A tyrosine at the start of a helix, just past a short loop, is the landmark of this site on phosphoribosyl-ATP pyrophosphatase, a histidine biosynthesis enzyme from Gammaproteobacteria. The binder is a nanobody, numbered sequentially along its chain. All structures and binding effects here come from computation, not from experiment.

Target sequence: MNKEITFLINLEKIINERQKNPVDLSYTAQLFKAGKKRIAQKVGEEGVELAIAGATGSRDEIIDESADLLYHLLVLLADQKISLSDISKRLEGRNKKIKQNV

Starting nanobody: EVQLVESGGGLVQPGGSLRLSCAASGRLSGIKVMGWYRQAPGKGRELVAGIFLALGTTGYADSVKGRFTISRDNAKNTLYLQMNSLRPEDTAVYYCAFSYSPYAMENSDGADYWGQGTLVTVSS

Folding the sequences together gives this model.
């Protein structure tokens, strides 16, 4: 069950490795080289693609665009030295506050 | 679905040149990466050249930089690999590959669509 979700941690490691050891044949390395404005643009583009898929697309299209958005989000986070763990801790903290107030 | 058909392989002497072609058909909308892989006998498949459509850039393996050029003809939906200054170590089956995901081609079998391969043999 957690194997598929745990892959997101492995993907983050792969992305970090590409940032540290850039190679010409890596889209990820080229994206880091292009810089933060280009990375931010890609996140926005994939967000719009997902919104379109969510409104009018098939299940497979929604899954594909969600994967693309998640990937570029992880690249953006790595570029800013923010981890997936940092995001999860923030979300967990918000959820604990909700339970305490209910 | 996408269908890819490679052609242009053959036997060539060291120092020679070949141009591989990959004719693409089917639904090409949404393709983000186009590339050439090769697999030498007893070796794993490796990406040698790619076009990253989302960034408008190309990339090459260090072993082929300066000798190989990837290009495409959008009107014909054809991907090319110009291979110059060929060496015996370039001997391999060459595969054309397309992907909807630009990051999937960072591994040897991550592309969504593959051609059947075309054999290039470089020997004196």
């Amino acid at each position: 069950m957690n194997k598929e979700i745990t892959f997101l941690i492995n993907l983050e490691k792969i992305i970090n490795e590409r940032q540290k050891n850039p190679v010409d044949l890596s889209y990820t390395a080229q994206l880091f080289k292009a810089g933060k404005k280009r990375i931010a643009q890609k996140v926005g583009e994939e967000g719009v693609e997902l919104a379109i898929a969510g409104a009018t697309g098939s299940r497979d299209e929604i899954i594909d665009e969600s994967a693309d958005l998640l990937y570029h989000l992880l690249v953006l986070l790595a570029d800013q030295k923010i981890s997936l763990s940092d995001i999860s801790k923030r979300l967990e903290g918000r959820n604990k506050k909700i339970k305490q107030n209910v | 679905e996408v269908q890819l058909v490679e052609s242009g392989g053959g036997l060539v002497q060291p120092g020679g040149s070949l141009r591989l072609s990959c004719a693409a058909s089917g639904r090409l909308s949404g393709i983000k990466v186009m590339g050439w892989y090769r697999q030498a006998p007893g070796k794993g498949r490796e990406l040698v050249a790619g076009i990253f459509l989302a960034l408008g850039t190309t990339g090459y393996a260090d072993s082929v930089k300066g000798r190989f050029t990837i290009s495409r003809d959008n009107a014909k939906n054809t991907l090319y690999l110009q291979m110059n200054s060929l060496r015996p170590e370039d001997t391999a089956v060459y595969y054309c590959a397309f992907s909807y995901s630009p990051y999937a081609m960072e591994n040897s079998d991550g592309a969504d669509y593959w051609g059947q391969g075309t054999l290039v043999t470089v020997s004196s």

The landmark is the target's Tyr27. In the starting model, the nanobody's Phe52 and Leu55 in CDR2 and Pro102 in CDR3 lie against it. Other nanobody residues reach the target's loop from Asp24 to Ser26, along with Arg18, Thr28, Gln30, Leu31, Arg38, Asp68 and Tyr71 in helices. Each mutant is made from the best design so far and compared with it.

Problem. What happens with glycine in place of Asn107 in CDR3?

Solution. Predicted binding stays about the same. Neither residue has a steady contact with the target, so there is probably little to lose. The nanobody's Ala54 newly rests against the target's Tyr27, to no evident benefit, and the mutation is not kept.

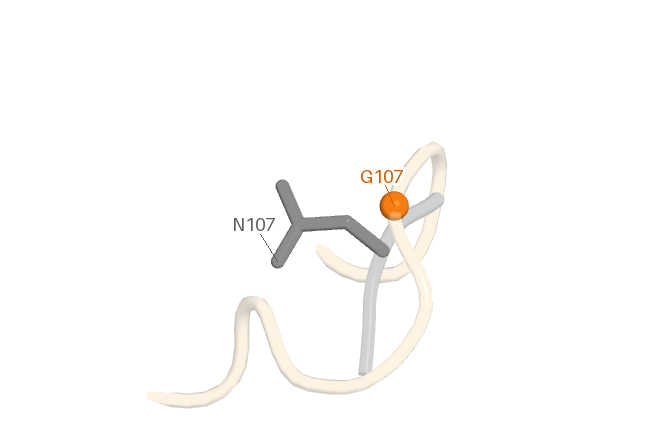
Glycine in place of Asn107, with no target residue near enough to draw; close-ups show the old side chain in gray, the new in orange and target residues in blue. Throughout, dashed lines are the polar contacts of just the one model drawn; a bond that most other predictions lack is treated as absent in the text.

Problem. How does CDR2 fare with leucine in place of Phe52 and serine in place of Gly59?

Solution. This mutant is expected to be a much weaker binder. Phe52 originally lies against the target's Leu25, Tyr27 and Gln30, while Gly59 just grazes Asp24, Leu25 and Gln30. The mutant cannot be placed reliably on the target. Losing the ring or crowding the glycine's position could each be responsible.

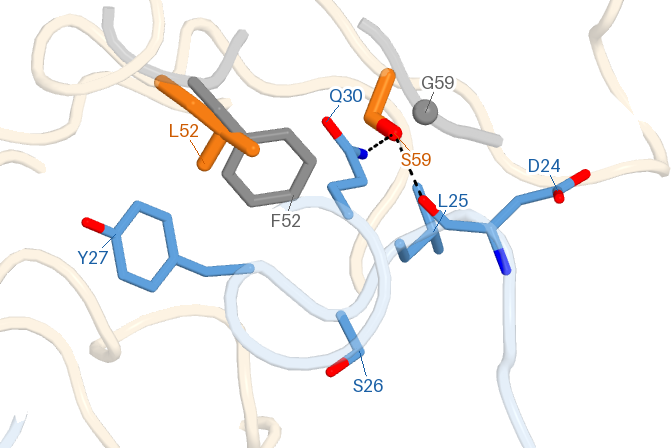
Leucine in place of Phe52 and serine in place of Gly59, with target residues Asp24 to Tyr27 and Gln30.

Problem. What does methionine in place of Ala54 do in CDR2?

Solution. Little changes in predicted strength. Alanine's backbone hydrogen bonds to the target's Arg38; methionine's bonds to Lys42 instead, and the longer residue touches Tyr27, Lys42 and His72. The target's Asp68 gains a salt bridge from the nanobody's Lys32 but loses its hydrogen bond with Tyr103. These trades seem to cancel, and alanine stays.

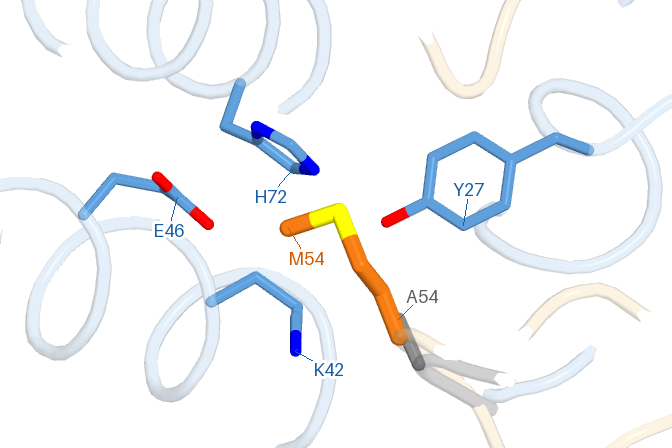
Methionine in place of Ala54, with the target's Tyr27, Lys42, Glu46 and His72.

Problem. What follows from isoleucine in place of Thr57 in CDR2?

Solution. A weaker binder is expected. Threonine hydrogen bonds to the target's Gln30, whereas the isoleucine mutant has no dependable modelled position. Isoleucine is similarly branched but lacks the hydroxyl, which suggests that the glutamine's amide needs a polar partner here.

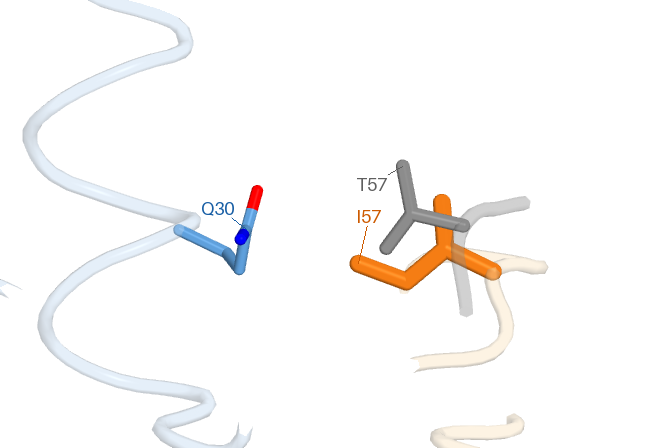
Isoleucine in place of Thr57, with the target's Gln30.

Problem. What is the effect of histidine in place of Phe52 in CDR2, with phenylalanine in place of Tyr103 in CDR3?

Solution. The pair is expected to make a weaker binder, and its placement is uncertain. Histidine brings a smaller, more polar ring to the spot beside the target's Leu25 and Tyr27. Tyr103 originally leans on the target's Tyr71 and hydrogen bonds to Asp68, and phenylalanine has no hydroxyl to offer that carboxylate. Either change could account for the loss.

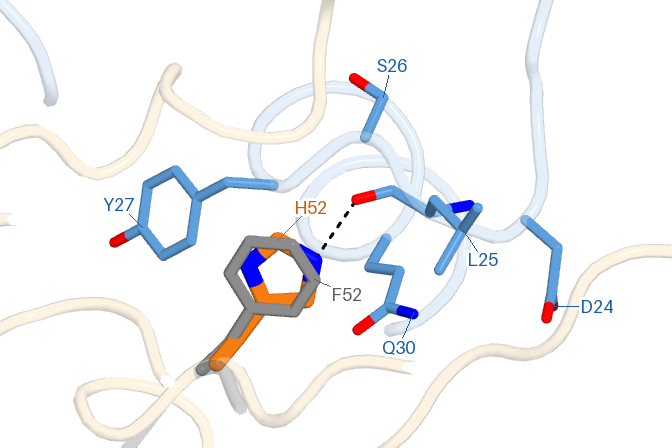
Histidine in place of Phe52, with target residues Asp24 to Tyr27 and Gln30.

Problem. How about tryptophan in place of Phe52, with methionine in place of Tyr100 in CDR3?

Solution. Expect a weaker binder. Tryptophan keeps contact with the target's Leu25 and Tyr27 but not Gln30. Tyr100 only skims the target's Asp68, and methionine makes no lasting contact. The nanobody's Glu106 also loses its hydrogen bonds to the target's Thr28. The larger ring may shift the fit, though its effect cannot be separated from methionine's.

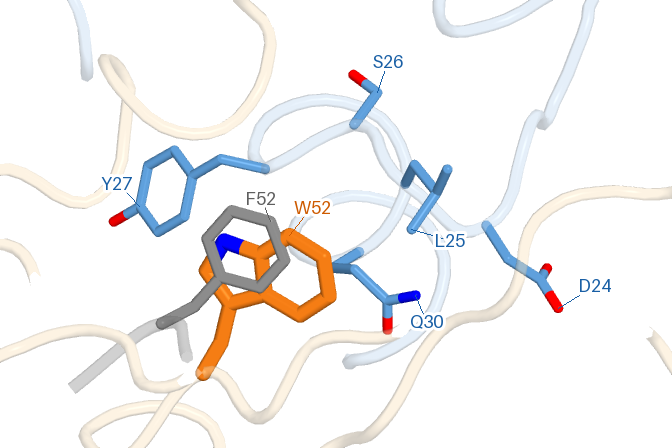
Tryptophan in place of Phe52, with target residues Asp24 to Tyr27 and Gln30.

Problem. What results from leucine in place of both Phe52 and Tyr103?

Solution. The double mutant is expected to be a weaker binder. Leu52 reaches the target's Tyr27 and Gln30 but misses Leu25, while Leu103 keeps Tyr71 without bonding to Asp68. The nanobody also loses contacts from Leu55 to Arg38, Thr58 to Gln30 and Lys65 to Asp24. New ones, including a salt bridge from its Lys32 to Asp68, apparently cannot make up for the missing rings.

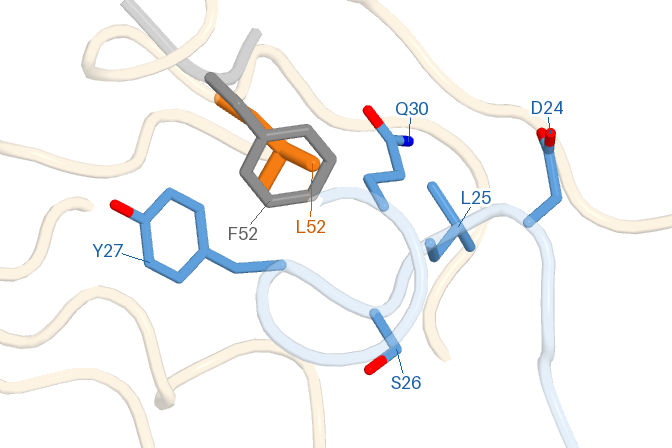
Leucine in place of Phe52, with target residues Asp24 to Tyr27 and Gln30.

Problem. What happens with phenylalanine in place of both Gly59 in CDR2 and Glu106 in CDR3?

Solution. A much weaker binder is expected, with no trustworthy arrangement of the complex. Glu106 originally forms a salt bridge with the target's Arg18 and hydrogen bonds to Ser26, Thr28 and the backbone of Tyr27 and Thr28. A nonpolar ring cannot stand in for that carboxylate. The ring at 59 may also crowd the target's loop, so the cause remains unresolved.

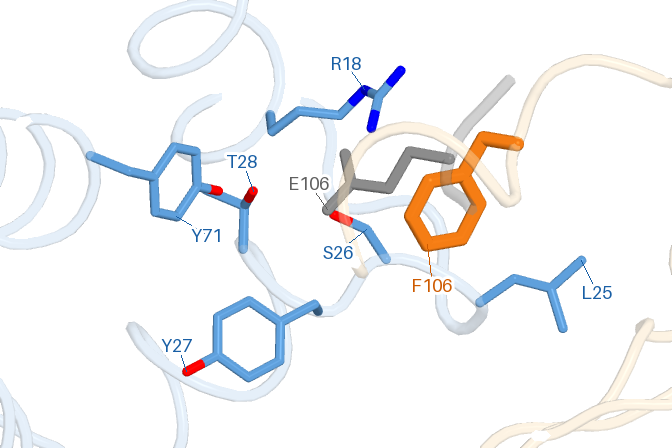
Phenylalanine in place of Glu106, with the target's Arg18, Leu25 to Thr28 and Tyr71.

Problem. How does the design respond to proline in place of Leu55 in CDR2 and methionine in place of Pro102 in CDR3?

Solution. It is expected to be a far weaker binder, and modelling leaves its position unsettled. Both original residues touch the target's Tyr27, with Leu55 also covering Gln30, Leu31 and Arg38. Proline restricts the backbone, so adding one and removing another could reshape both nanobody loops.

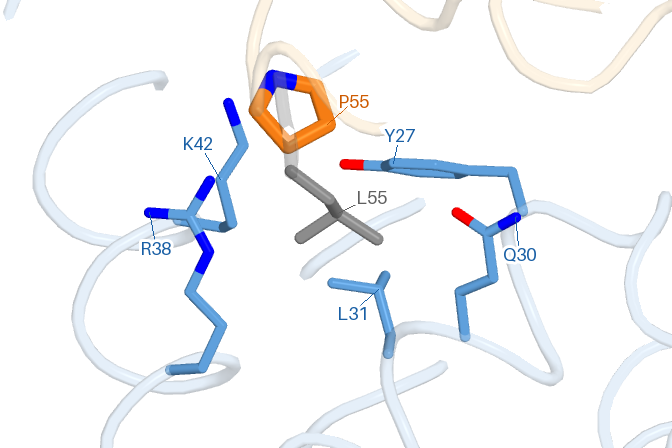
Proline in place of Leu55, with the target's Tyr27, Gln30, Leu31, Arg38 and Lys42.

Problem. What do glycine in place of Ala54 and asparagine in place of Thr57 do to CDR2?

Solution. The mutant is expected to bind about as well, and is not carried forward. Glycine keeps the backbone hydrogen bond to the target's Arg38, which needs no side chain. Asparagine keeps a hydrogen bond to Gln30, consistent with a preference for polarity at 57. The nanobody's Lys32 pairs with the target's Asp68, without an overall gain.

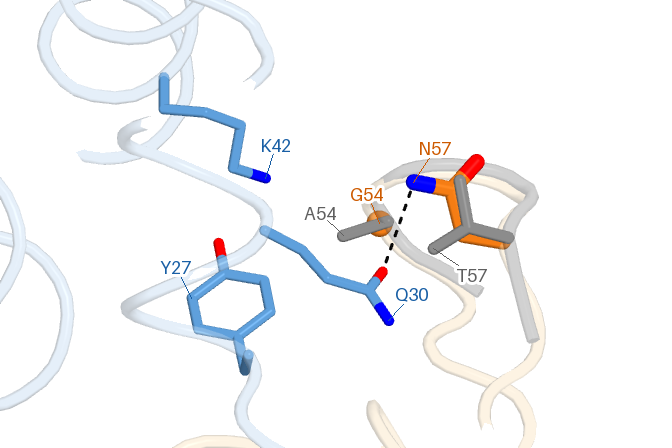
Glycine in place of Ala54 and asparagine in place of Thr57, with the target's Tyr27, Gln30 and Lys42.

Problem. What comes of phenylalanine in place of Leu55 in CDR2?

Solution. This is expected to be a weaker binder. The ring still meets the target's Tyr27, Leu31 and Arg38 but loses Gln30, and a new salt bridge from the nanobody's Lys65 to the target's Asp24 does not compensate. Both side chains are hydrophobic, so shape probably makes the difference.

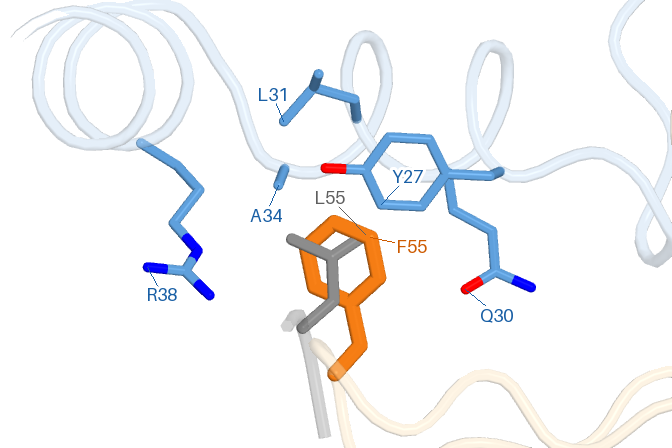
Phenylalanine in place of Leu55, with the target's Tyr27, Gln30, Leu31, Ala34 and Arg38.

Problem. What is the result of serine in place of Ala54 in CDR2 and valine in place of Ser101 in CDR3?

Solution. This mutant is expected to be a stronger binder, and becomes the best design so far. Serine retains the backbone hydrogen bond to the target's Arg38. Ser101 hardly reaches the target's Asp68, and valine has no steady contact. The visible gain is nearby, where the nanobody's Tyr103 now also lies against the target's Tyr27. The loops may be better positioned, but neither mutation can be credited alone. Both are carried forward.

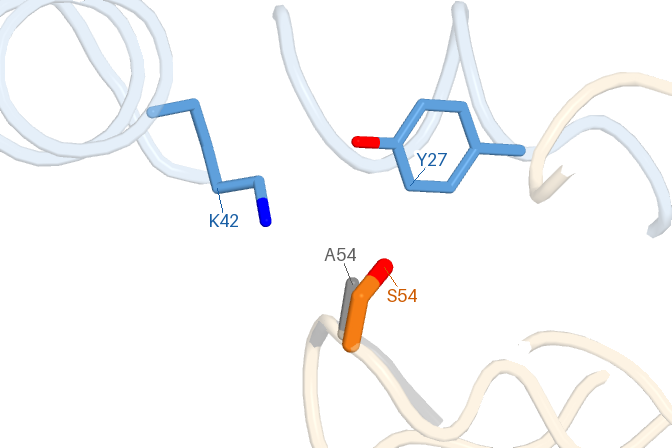
Serine in place of Ala54, with the target's Tyr27 and Lys42.

Problem. How does CDR1 take arginine in place of Gly30 and valine in place of Met34?

Solution. No real change in binding is predicted. Neither nanobody position holds a contact with the target before or after, so the added charge presumably finds no partner. Neither mutation is kept.

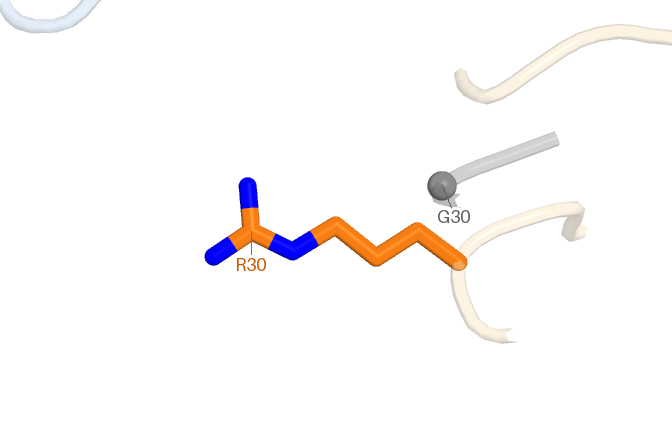
Arginine in place of Gly30, with no target residue near enough to draw.

Problem. What follows from phenylalanine in place of Gly50 in CDR2 and valine in place of Pro102 in CDR3?

Solution. The expectation is a weaker binder. Phenylalanine rests on the target's Leu25, which glycine only brushes, and valine adds Tyr71 to proline's contact with Tyr27. However, the nanobody's Tyr103 loses both Tyr27 and its hydrogen bond to the target's Asp68, which pairs with the nanobody's Lys32. The added bulk may disturb a more useful arrangement.

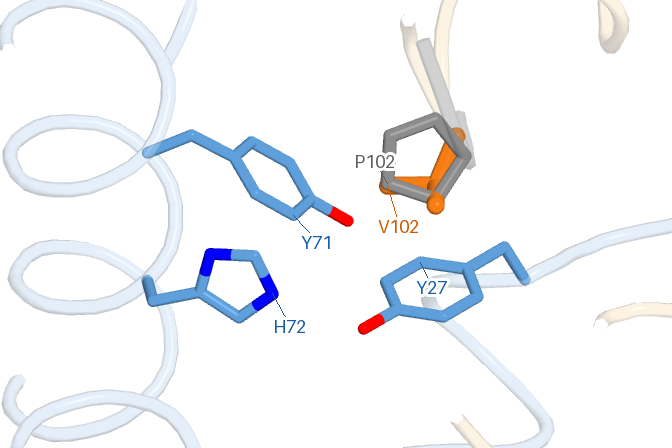
Valine in place of Pro102, with the target's Tyr27, Tyr71 and His72.

Problem. What does tryptophan in place of Leu55 do in CDR2?

Solution. It is expected to give a much weaker binder. In the best design so far, leucine touches the target's Tyr27, Gln30 and Leu31. Tryptophan reaches Arg38 but gives up Gln30, and the backbone hydrogen bond from the nanobody's Thr58 to Gln30 disappears too. As with phenylalanine, a large ring seems to ease CDR2 away from that glutamine.

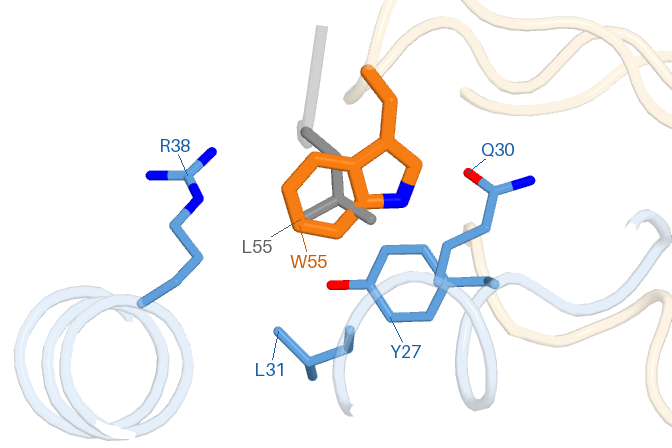
Tryptophan in place of Leu55, with the target's Tyr27, Gln30, Leu31 and Arg38.

Problem. How does a mutant fare with tryptophan in place of Gly59 in CDR2 and phenylalanine in place of Tyr103 in CDR3?

Solution. A far weaker binder is expected, and no convincing complex emerges. Phenylalanine lacks the hydroxyl for the target's Asp68, while tryptophan adds bulk beside Asp24, Leu25 and Gln30. Serine, phenylalanine and tryptophan at 59 all accompany large predicted losses, suggesting little room there, although each comes with another mutation.

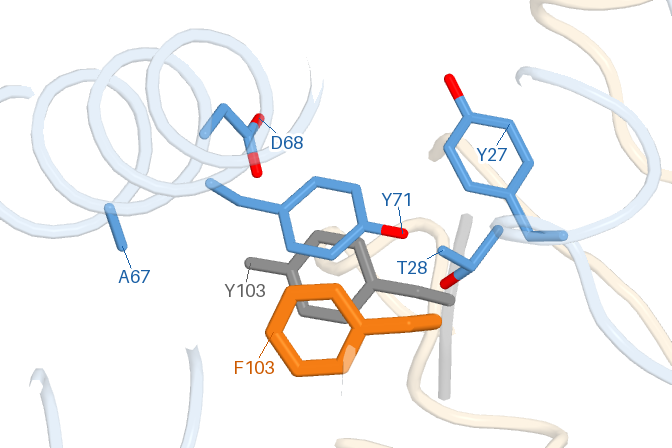
Phenylalanine in place of Tyr103, with the target's Tyr27, Thr28, Ala67, Asp68 and Tyr71.

Problem. What happens with isoleucine in place of Tyr103 in CDR3, on its own?

Solution. The mutant is expected to be a weaker binder. Isoleucine keeps the target's Tyr71 but loses Tyr27 and the hydrogen bond to Asp68, and a new hydrogen bond from the nanobody's Ser54 to Tyr27 does not offset this. Tyrosine probably suits the spot because it offers both a ring for aromatic neighbours and a hydroxyl for the carboxylate.

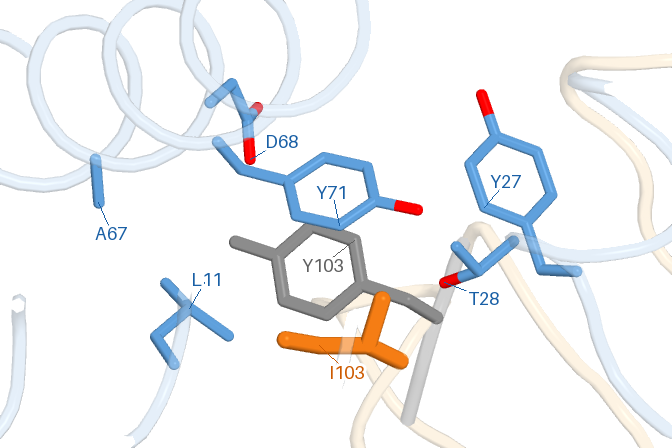
Isoleucine in place of Tyr103, with the target's Tyr27, Thr28, Ala67, Asp68 and Tyr71.

Problem. What is the effect of alanine in place of Val33 in CDR1?

Solution. A stronger binder is expected, and the mutation is kept. Neither residue steadily touches the target, so the effect is probably indirect: a smaller side chain may let the loops settle differently. The nanobody's neighbouring Lys32 gains a salt bridge with the target's Glu46, and Tyr103 now meets His72. The nanobody's Glu106 lies closer against Arg18, though it gives up packing with Ser26 and its hydrogen bonds to the backbone of Tyr27 and Thr28.

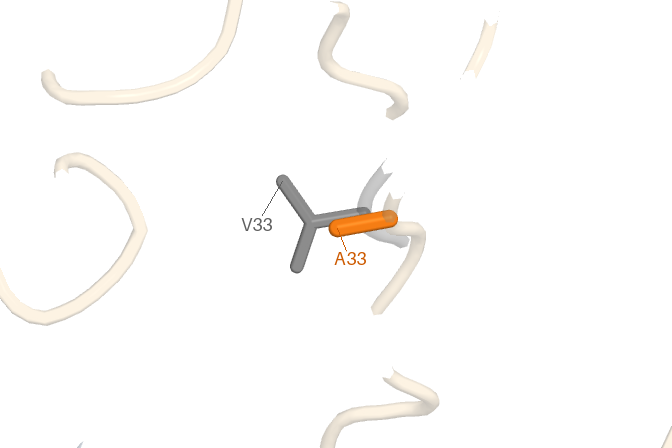
Alanine in place of Val33, with no target residue near enough to draw.

The best design overall has alanine in place of Val33, serine in place of Ala54 and valine in place of Ser101. It is expected to be a much stronger binder than the starting nanobody, although its modelled interface is only moderately certain.

Final nanobody: EVQLVESGGGLVQPGGSLRLSCAASGRLSGIKAMGWYRQAPGKGRELVAGIFLSLGTTGYADSVKGRFTISRDNAKNTLYLQMNSLRPEDTAVYYCAFSYVPYAMENSDGADYWGQGTLVTVSS

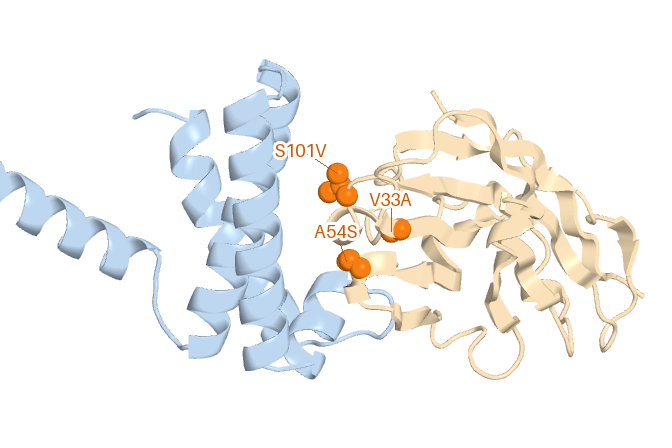
The whole final complex, with the target in pale blue, the binder in pale orange and side chains that differ from the start as orange spheres.

For this target, the predictions favor a close hydrophobic fit around Tyr27, supplied by the nanobody's Phe52, Leu55, Pro102 and Tyr103. The clearest cases, tested by single mutations, are leucine at 55, which also covers the target's Gln30 and Leu31, and tyrosine at 103, which reaches Tyr71 and His72 while bonding to Asp68. Support for Phe52 and Pro102 comes only from paired mutations.

Around that core, the predictions favor matched polar groups: a hydrogen bonding side chain at 57 for the target's Gln30, glutamate at 106 for Arg18 and Ser26, and, by inference, lysine at 32 for Glu46 and Glu49, which it bridges in the final model. They also favor alanine at 33 and the pairing of Ser54 with Val101, so positions with little side-chain contact deserve attention. They argue against rings at 55, a nonpolar residue at 57, aliphatic replacements at 103 and, less certainly, any side chain at 59. Extra contacts bring no predicted benefit in these mutants when they cost the hold on the target's Gln30 or the hydrogen bond to its Asp68.